Client: The target is a bacterial peroxidase: MESHAEFLRRVTLNDELVRALQDDYRSAPISDENRVMLDYVVKITKDATRVSQQDHAHLRAAGFDDRGILQITLIASWFNYINRVADALGVGRD

The starting minibinder is: MIEILLKILKASPKEKEKLLSEFIDMSLKELFADIKEVDRLSGIEFDPEEVKEIMEIFADIYAALGGRYSELMKEAIKRLKEQQ

Predicted complex (target, then binder):
């Protein structure tokens, strides 16, 4: 169904996604949907204060509805939350 | 969840990672409850297996961005029992 357009789940694309994130992913051969989603996830991770309604507009143009945007936001933020809590409490460094 | 965080704060280095794994398990259950609520408000039936698949992809993305603890988080995702 059309709702699956929000989900990133491609083994081959996943490998290219990982490699692209280590370099300049904006020039990598990934779908527009994946690039827009990655832009958003990277922004949440690196500088969430730069997130705006324009970012949400880009996600909508790529086919993500409100549910998809919230799902991506909550999941990406959860990984960041765990890392910040662990780092702040000295896990792996003490 | 706060009890675990207090334990991590006071723990020796050897114990911190095990306690982090317990915190991750508890926090993940809360995340799934939140996602289930997003689905309910959107008129979508919650599919925990689909969400687990998405999260495993995100764990790889997060690791590629320089994130830490991706293996602990992936193991927690695999351990997660479906919530209804």
């Amino acid at each position: 169904m059309e709702s699956h357009a929000e989900f990133l789940r491609r083994v081959t694309l996943n490998d290219e996604l990982v490699r692209a994130l280590q370099d300049d992913y904006r020039s990598a051969p990934i779908s527009d949907e994946n690039r827009v989603m990655l832009d958003y996830v990277v922004k949440i991770t690196k500088d969430a204060t730069r997130v705006s309604q324009q970012d949400h507009a880009h996600l909508r143009a790529a086919g993500f509805d409100d549910r998809g945007i919230l799902q991506i936001t909550l999941i990406a933020s959860w990984f960041n939350y765990i890392n910040r809590v662990a780092d702040a409490l000295g896990v792996g460094r003490d | 969840m706060i009890e675990i965080l207090l334990k991590i704060l006071k723990a020796s280095p050897k114990e911190k990672e095990k306690l982090l794994s317990e915190f991750i398990d508890m926090s993940l259950k809360e995340l799934f409850a939140d996602i289930k609520e997003v689905d309910r408000l959107s008129g979508i039936e919650f599919d925990p297996e689909e969400v687990k698949e998405i999260m495993e992809i995100f764990a790889d993305i997060y690791a590629a961005l320089g994130g830490r603890y991706s293996e602990l988080m992936k193991e927690a995702i695999k351990r997660l029992k479906e919530q209804q």

Consultant: All structures and binding effects discussed here are predicted by computation, not measured.

Client: What happens with valine in place of the binder's Ile35 and leucine in place of its Ile57?

Consultant: The pair is predicted to be neutral, so the starting sequence remains the working design. On helix 2, the smaller Val35 still meets target Ile75 and adds a backbone hydrogen bond to target Gln71. Position 57, on helix 3, only grazes the target with either side chain.

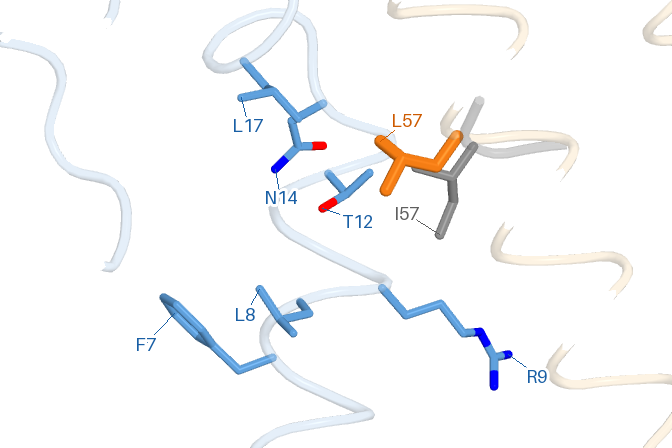
Leucine (orange) in place of Ile57 (gray), with target residues including Leu8, Thr12 and Leu17 in blue. Dashes in these pictures mark polar contacts in a single prediction; the text follows the consensus of the predictions, so the two can differ.

Client: What about aspartate in place of Glu17, tyrosine in place of Glu53, tryptophan in place of Tyr62 and methionine in place of Ala64?

Consultant: Together they are predicted to be neutral and are not kept. Trp62 lies against target Phe79, Asn80 and Asn83 as tyrosine did, but lacks its hydrogen bond to Asn80. Met64 finds the same partners as alanine, while binder positions 17 and 53 make little or no contact.

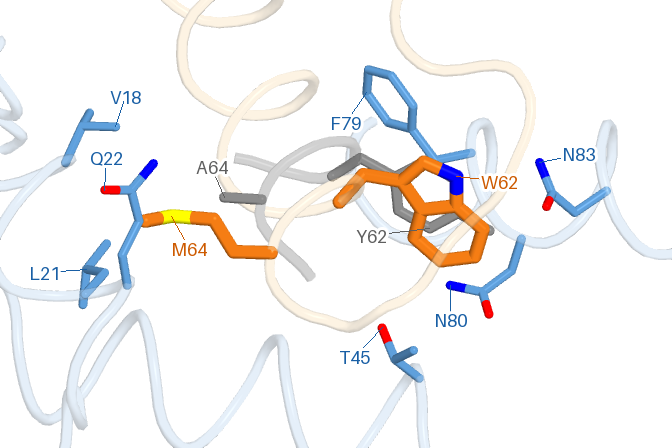
Tryptophan in place of Tyr62 and methionine in place of Ala64, with target Val18, Leu21, Phe79 and Asn80.

Client: And asparagine in place of Ser42, with glutamine in place of Tyr62?

Consultant: The prediction is neutral, and the working design stands. Asn42 takes over serine's contact with target Arg67. Gln62 holds on to target Phe79 but loses Asn80 and Asn83, which suggests that an aromatic ring is dispensable here.

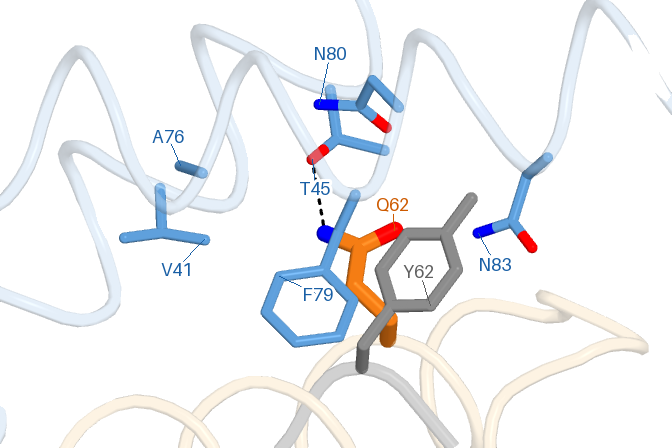
Glutamine in place of Tyr62, with target Phe79, Asn80 and Asn83.

Client: How about lysine in place of Leu20, threonine in place of Asp39, glutamate in place of Tyr62 and glycine in place of Met73?

Consultant: This variant is predicted to be strongly deleterious and is dropped. Gly73, on helix 4, gives up methionine's hydrophobic packing against target Trp78, Phe79 and Ile82. Thr39 loses the salt bridge to target Arg67. Lys20 and Glu62 bring charges beside nonpolar target Val91 and Phe79, although Glu62 hydrogen-bonds to target Thr45. Any of these edits could contribute.

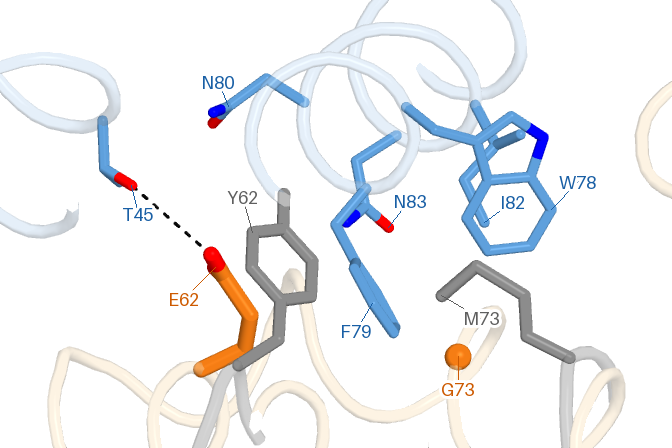
Glutamate in place of Tyr62 and glycine in place of Met73, with target Thr45, Trp78, Phe79 and Ile82.

Client: What comes of arginine in place of Leu5 and methionine in place of Leu65?

Consultant: They are predicted to be neutral, so neither stays. Arg5, on helix 1, gains a hydrogen bond to target Tyr81, and Met65 reaches target Thr45 as well as Val42. These extra contacts bring no evident advantage.

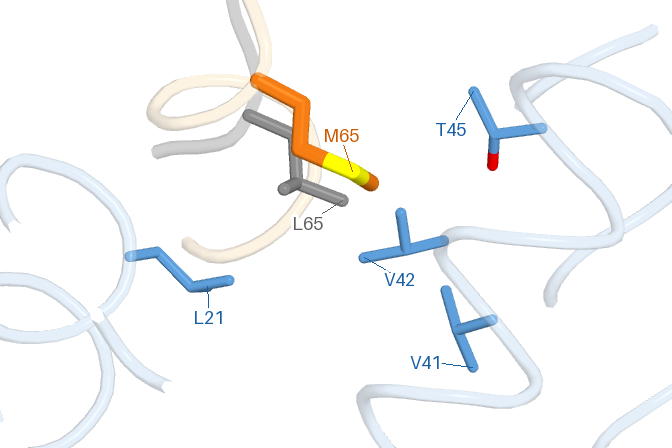
Methionine in place of Leu65, with target Val42 and Thr45.

Client: And threonine in place of Ile35, plus tryptophan in place of Glu53?

Consultant: That pair is also predicted to be neutral and is left behind. Thr35 trades target Ile75 for Gln71, and Trp53 reaches target Leu8 and Arg9 where glutamate had no stable partner. Binder Met55 loses target Trp78 and Phe79, so gains and losses may cancel.

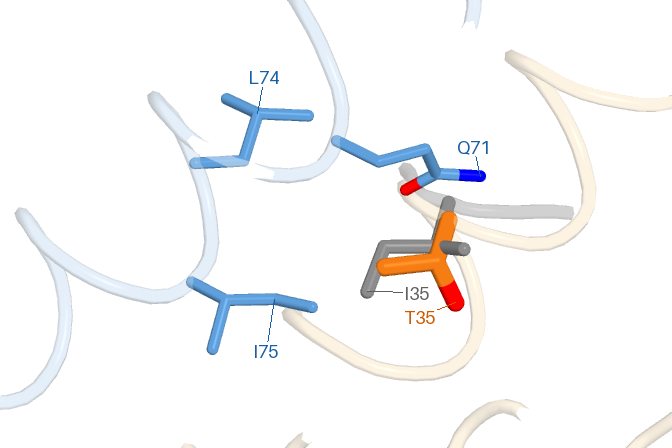
Threonine in place of Ile35, with target Gln71, Leu74 and Ile75.

Client: What about serine in place of Lys16, valine in place of Ile24, tyrosine in place of Val38 and tyrosine in place of Glu53?

Consultant: The predicted effect is neutral, leaving the working design unchanged. Ser16 hydrogen-bonds to the target backbone at Gly92, whereas lysine did so at Leu89. Val24 and Tyr38 preserve their helix 2 contacts, and Tyr53 merely brushes the target.

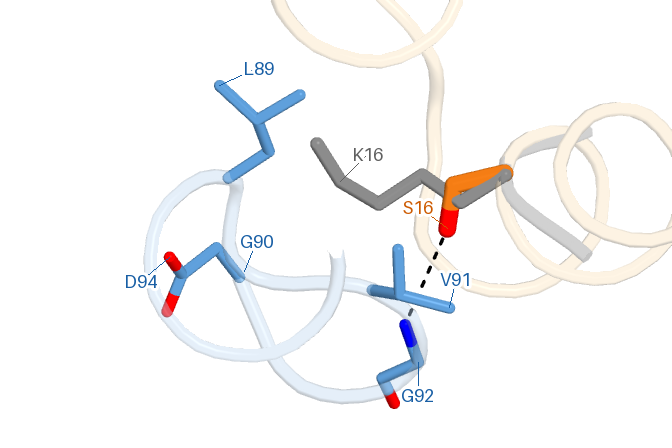
Serine in place of Lys16, with target Leu89, Val91 and Gly92.

Client: Suppose we have glycine in place of Pro13, tryptophan in place of Glu50, leucine in place of Asp60 and arginine in place of Lys74.

Consultant: This is predicted to be beneficial, and all four edits enter the working design. Two helix 3 acids that scarcely met the target give way to hydrophobic side chains. Trp50 rests on target His4, Ala5 and Leu8, and Leu60 on target Val18, Leu21 and Gln22. In the binder's loop, Gly13 forms a backbone hydrogen bond with target Asp94, while Arg74 remains peripheral. Burying more nonpolar surface plausibly helps, but no edit is isolated.

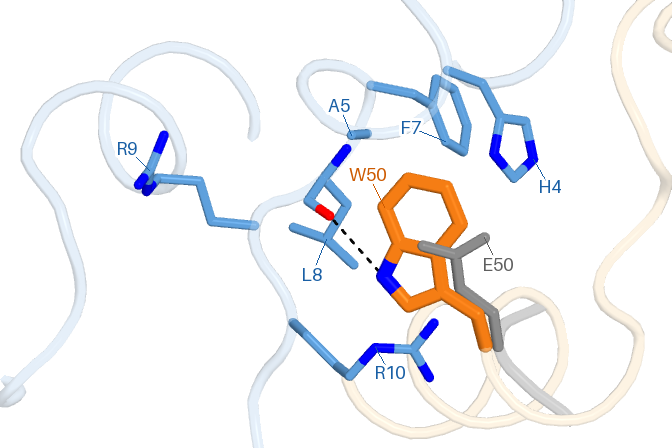
Tryptophan in place of Glu50, with target His4, Ala5 and Leu8 and the old binder overlaid on the new pose.

Client: What about methionine in place of Leu31, methionine in place of Ile35, arginine in place of Glu56 and proline in place of Phe58?

Consultant: The set is predicted to be deleterious and is discarded. Phe58 fills a hydrophobic site including target Met37, Val41, Ile75 and Phe79, of which proline retains only Ile75. Proline may also distort helix 3. Arg56 loses glutamate's contact with target Leu13, while the methionines largely preserve the packing.

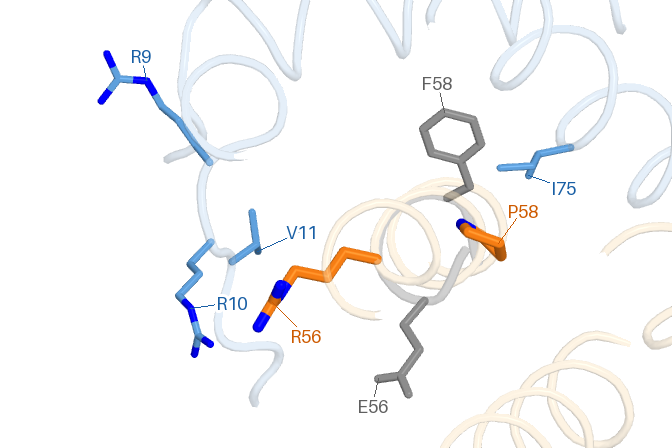
Proline in place of Phe58 and arginine in place of Glu56, with target Arg9, Arg10, Val11 and Ile75 and the old binder overlaid on the new pose.

Client: And lysine in place of Leu9, with asparagine in place of Ile24?

Consultant: Deleterious is the prediction, so neither is kept. Lys9 nearly lets go of target Leu89, and Asn24 loses target Trp78 while retaining Ile82. Both put polar groups against nonpolar partners, which is probably a poor match.

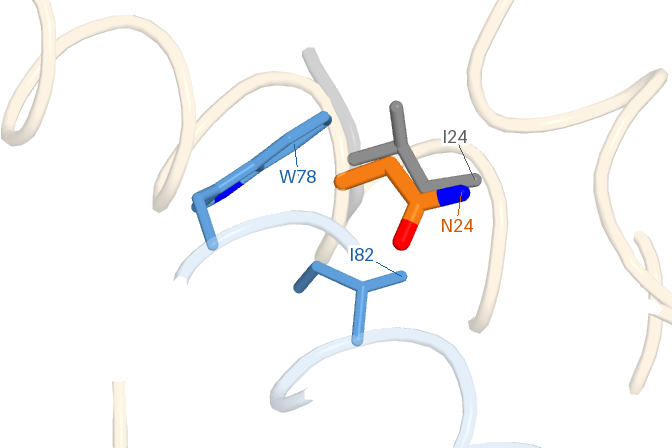
Asparagine in place of Ile24, with target Trp78 and Ile82.

Client: How does the binder fare with tyrosine in place of Ile24, glutamine in place of Ile35, aspartate in place of Phe58 and leucine in place of Ile61?

Consultant: These are predicted to be strongly deleterious and are rejected. Asp58 forfeits the ring's hydrophobic contacts, and a carboxylate is likely costly to bury there. Tyr24 loses target Trp78, and Gln35 loses target Leu74 and Ile75. The binder also shifts, with Leu61 changing partners, so the cause may be shared.

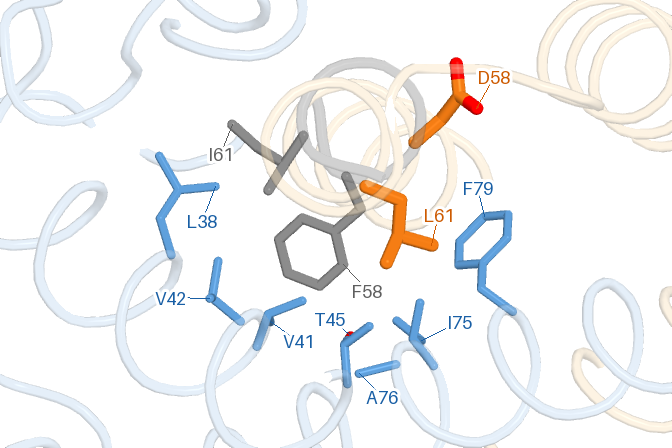
Aspartate in place of Phe58 and leucine in place of Ile61, with target Leu38, Val41, Ile75 and Phe79.

Client: What of valine in place of each of Leu9, Lys16 and Ile35, plus phenylalanine in place of Leu28?

Consultant: The variant is predicted to be deleterious, and the working design stays. Val16 cannot reproduce lysine's hydrogen bond to the backbone of target Leu89 or its salt bridge to target Asp94. Val35 loses target Leu74, though the same edit appears in an earlier neutral variant. Phe28 adds contacts with target Phe79 and Ile82, apparently without making up the difference.

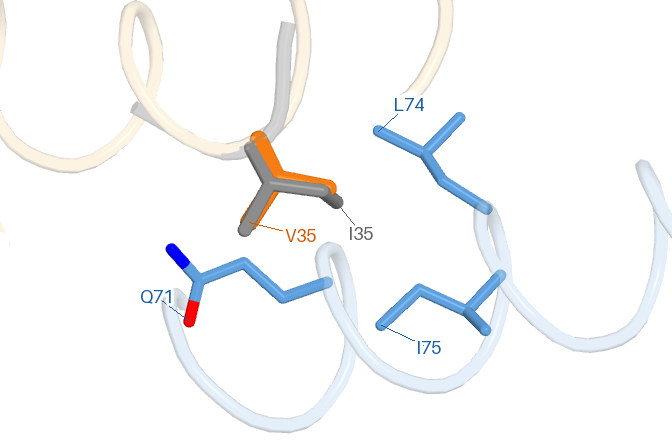
Valine in place of Ile35, with target Gln71, Leu74 and Ile75.

Client: And arginine in place of Glu53, with lysine in place of Arg68?

Consultant: The pair is predicted to be beneficial and joins the working design. Where glutamate hardly touched the target, Arg53 makes a salt bridge with target Glu33 and a hydrogen bond with Asn34. Lys68, in a loop, loses the salt bridge to target Asp87 and sits near the like charge of target Arg93. That makes Arg53 the likelier contributor, but the pose also shifts, rearranging the contacts of helix 3.

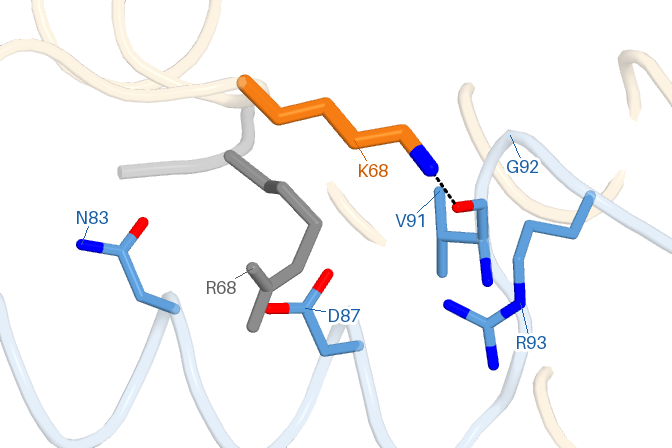
Lysine in place of Arg68, with target Asn83, Asp87 and Arg93.

Client: What about glycine in place of Tyr62 and arginine in place of Lys81?

Consultant: Together they are predicted to be beneficial, and both are carried forward. In this pose Tyr62 leans only on target Phe79, which glycine just skims. Position 81, on helix 4, goes from a faint contact with target Thr12 to no lasting one. The contacts do not explain the gain.

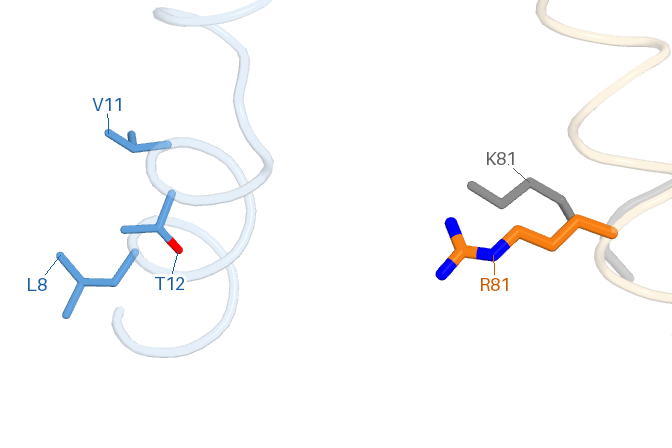
Arginine in place of Lys81, with target Leu8, Val11 and Thr12.

Client: How about tryptophan in place of Phe58 and leucine in place of Ile61?

Consultant: The predicted effect is strongly deleterious, so both are dropped. Trp58 keeps target Ile75 and Phe79 but loses Trp78, while Leu61 retains isoleucine's partners and adds target Ala76. Such small contact changes hardly account for the setback, though the site may be sensitive to side-chain shape.

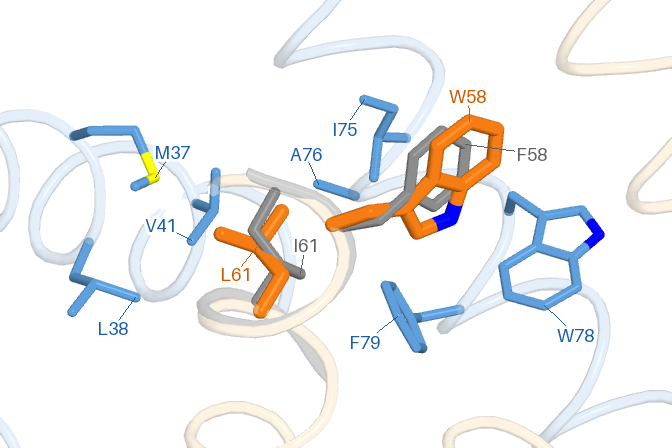
Leucine in place of Ile61 and tryptophan in place of Phe58, with target Met37, Ile75, Trp78 and Phe79.

Client: And phenylalanine in place of Leu20, with glycine in place of Leu65?

Consultant: This variant is predicted to be strongly deleterious and is set aside. Gly65 loses all of leucine's packing against target Val41, Thr45 and Phe79, probably leaving a gap. Phe20 adds target Ile82 and Val85, but binder Leu5 parts from target Leu89, so the larger ring may carry its own cost.

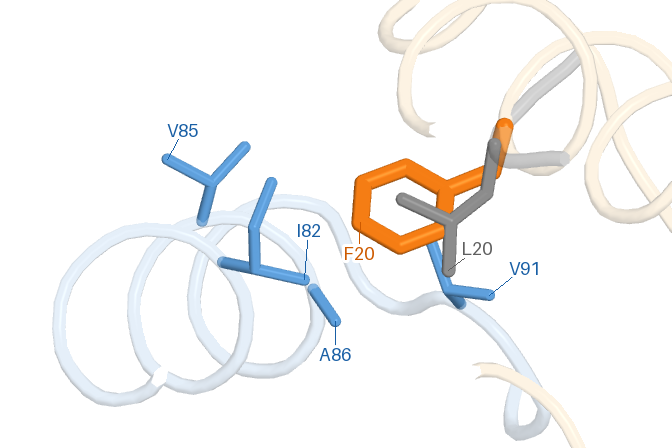
Phenylalanine in place of Leu20, with target Ile82, Val85, Ala86 and Val91.

Client: What happens with tryptophan in place of Leu20 and phenylalanine in place of Met73?

Consultant: They are predicted to be deleterious and are not adopted. Phe73 has the same partners as methionine. Trp20 reaches target Ile82 and Val85, while binder Leu5 again loses target Leu89 and binder Lys16 loses target Gly90. Bulk at position 20 may displace its neighbours, although neither aromatic edit there appears alone.

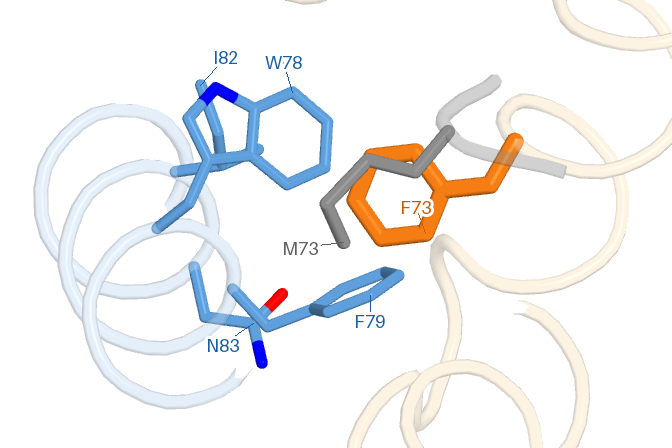
Phenylalanine in place of Met73, with target Trp78, Phe79 and Ile82.

Client: Which design comes out best overall?

Consultant: The working design with Gly13, Trp50, Arg53, Leu60, Gly62, Lys68, Arg74 and Arg81 does. Its edits together are predicted to be strongly beneficial relative to the start, and its interface is modelled with confidence.

Its sequence is: MIEILLKILKASGKEKEKLLSEFIDMSLKELFADIKEVDRLSGIEFDPEWVKRIMEIFALIGAALGGKYSELMREAIKRLREQQ

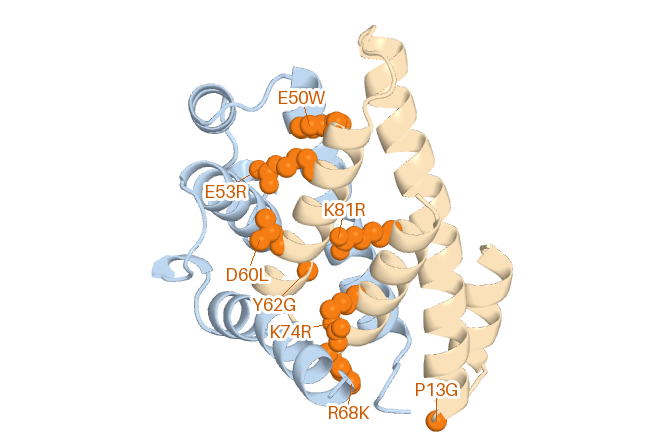
The whole final complex, with the target pale blue, the binder pale orange and side chains that differ from the start as orange spheres.

Client: So what does this target want from a binder?

Consultant: The predictions favor hydrophobic coverage of target Ile75, Trp78, Phe79 and Ile82, extending to Met37 and Val41. The binder supplies it with Phe58, Ile61 and Leu65 on helix 3, Ile24, Leu28, Leu31 and Ile35 on helix 2, and Met73 on helix 4. Binder leucines at 9 and 20 continue that surface to target Leu89 and Val91.

Around this core they favor complementary polar groups: binder Arg53 against target Glu33, binder Asp39 against target Arg67, and a hydrogen-bond donor at binder position 16 for the target backbone. Tryptophan at binder position 50 and leucine at 60 appear preferable to acids, and position 62 needs no large side chain in the final pose.

Because the edits come in groups, lessons about single positions are inferences. Still, the predictions argue against putting charged or polar groups into the hydrophobic core, cutting binder Leu65 or Met73 down to glycine, replacing Phe58 with proline, aspartate or tryptophan, and enlarging Leu20 to an aromatic residue.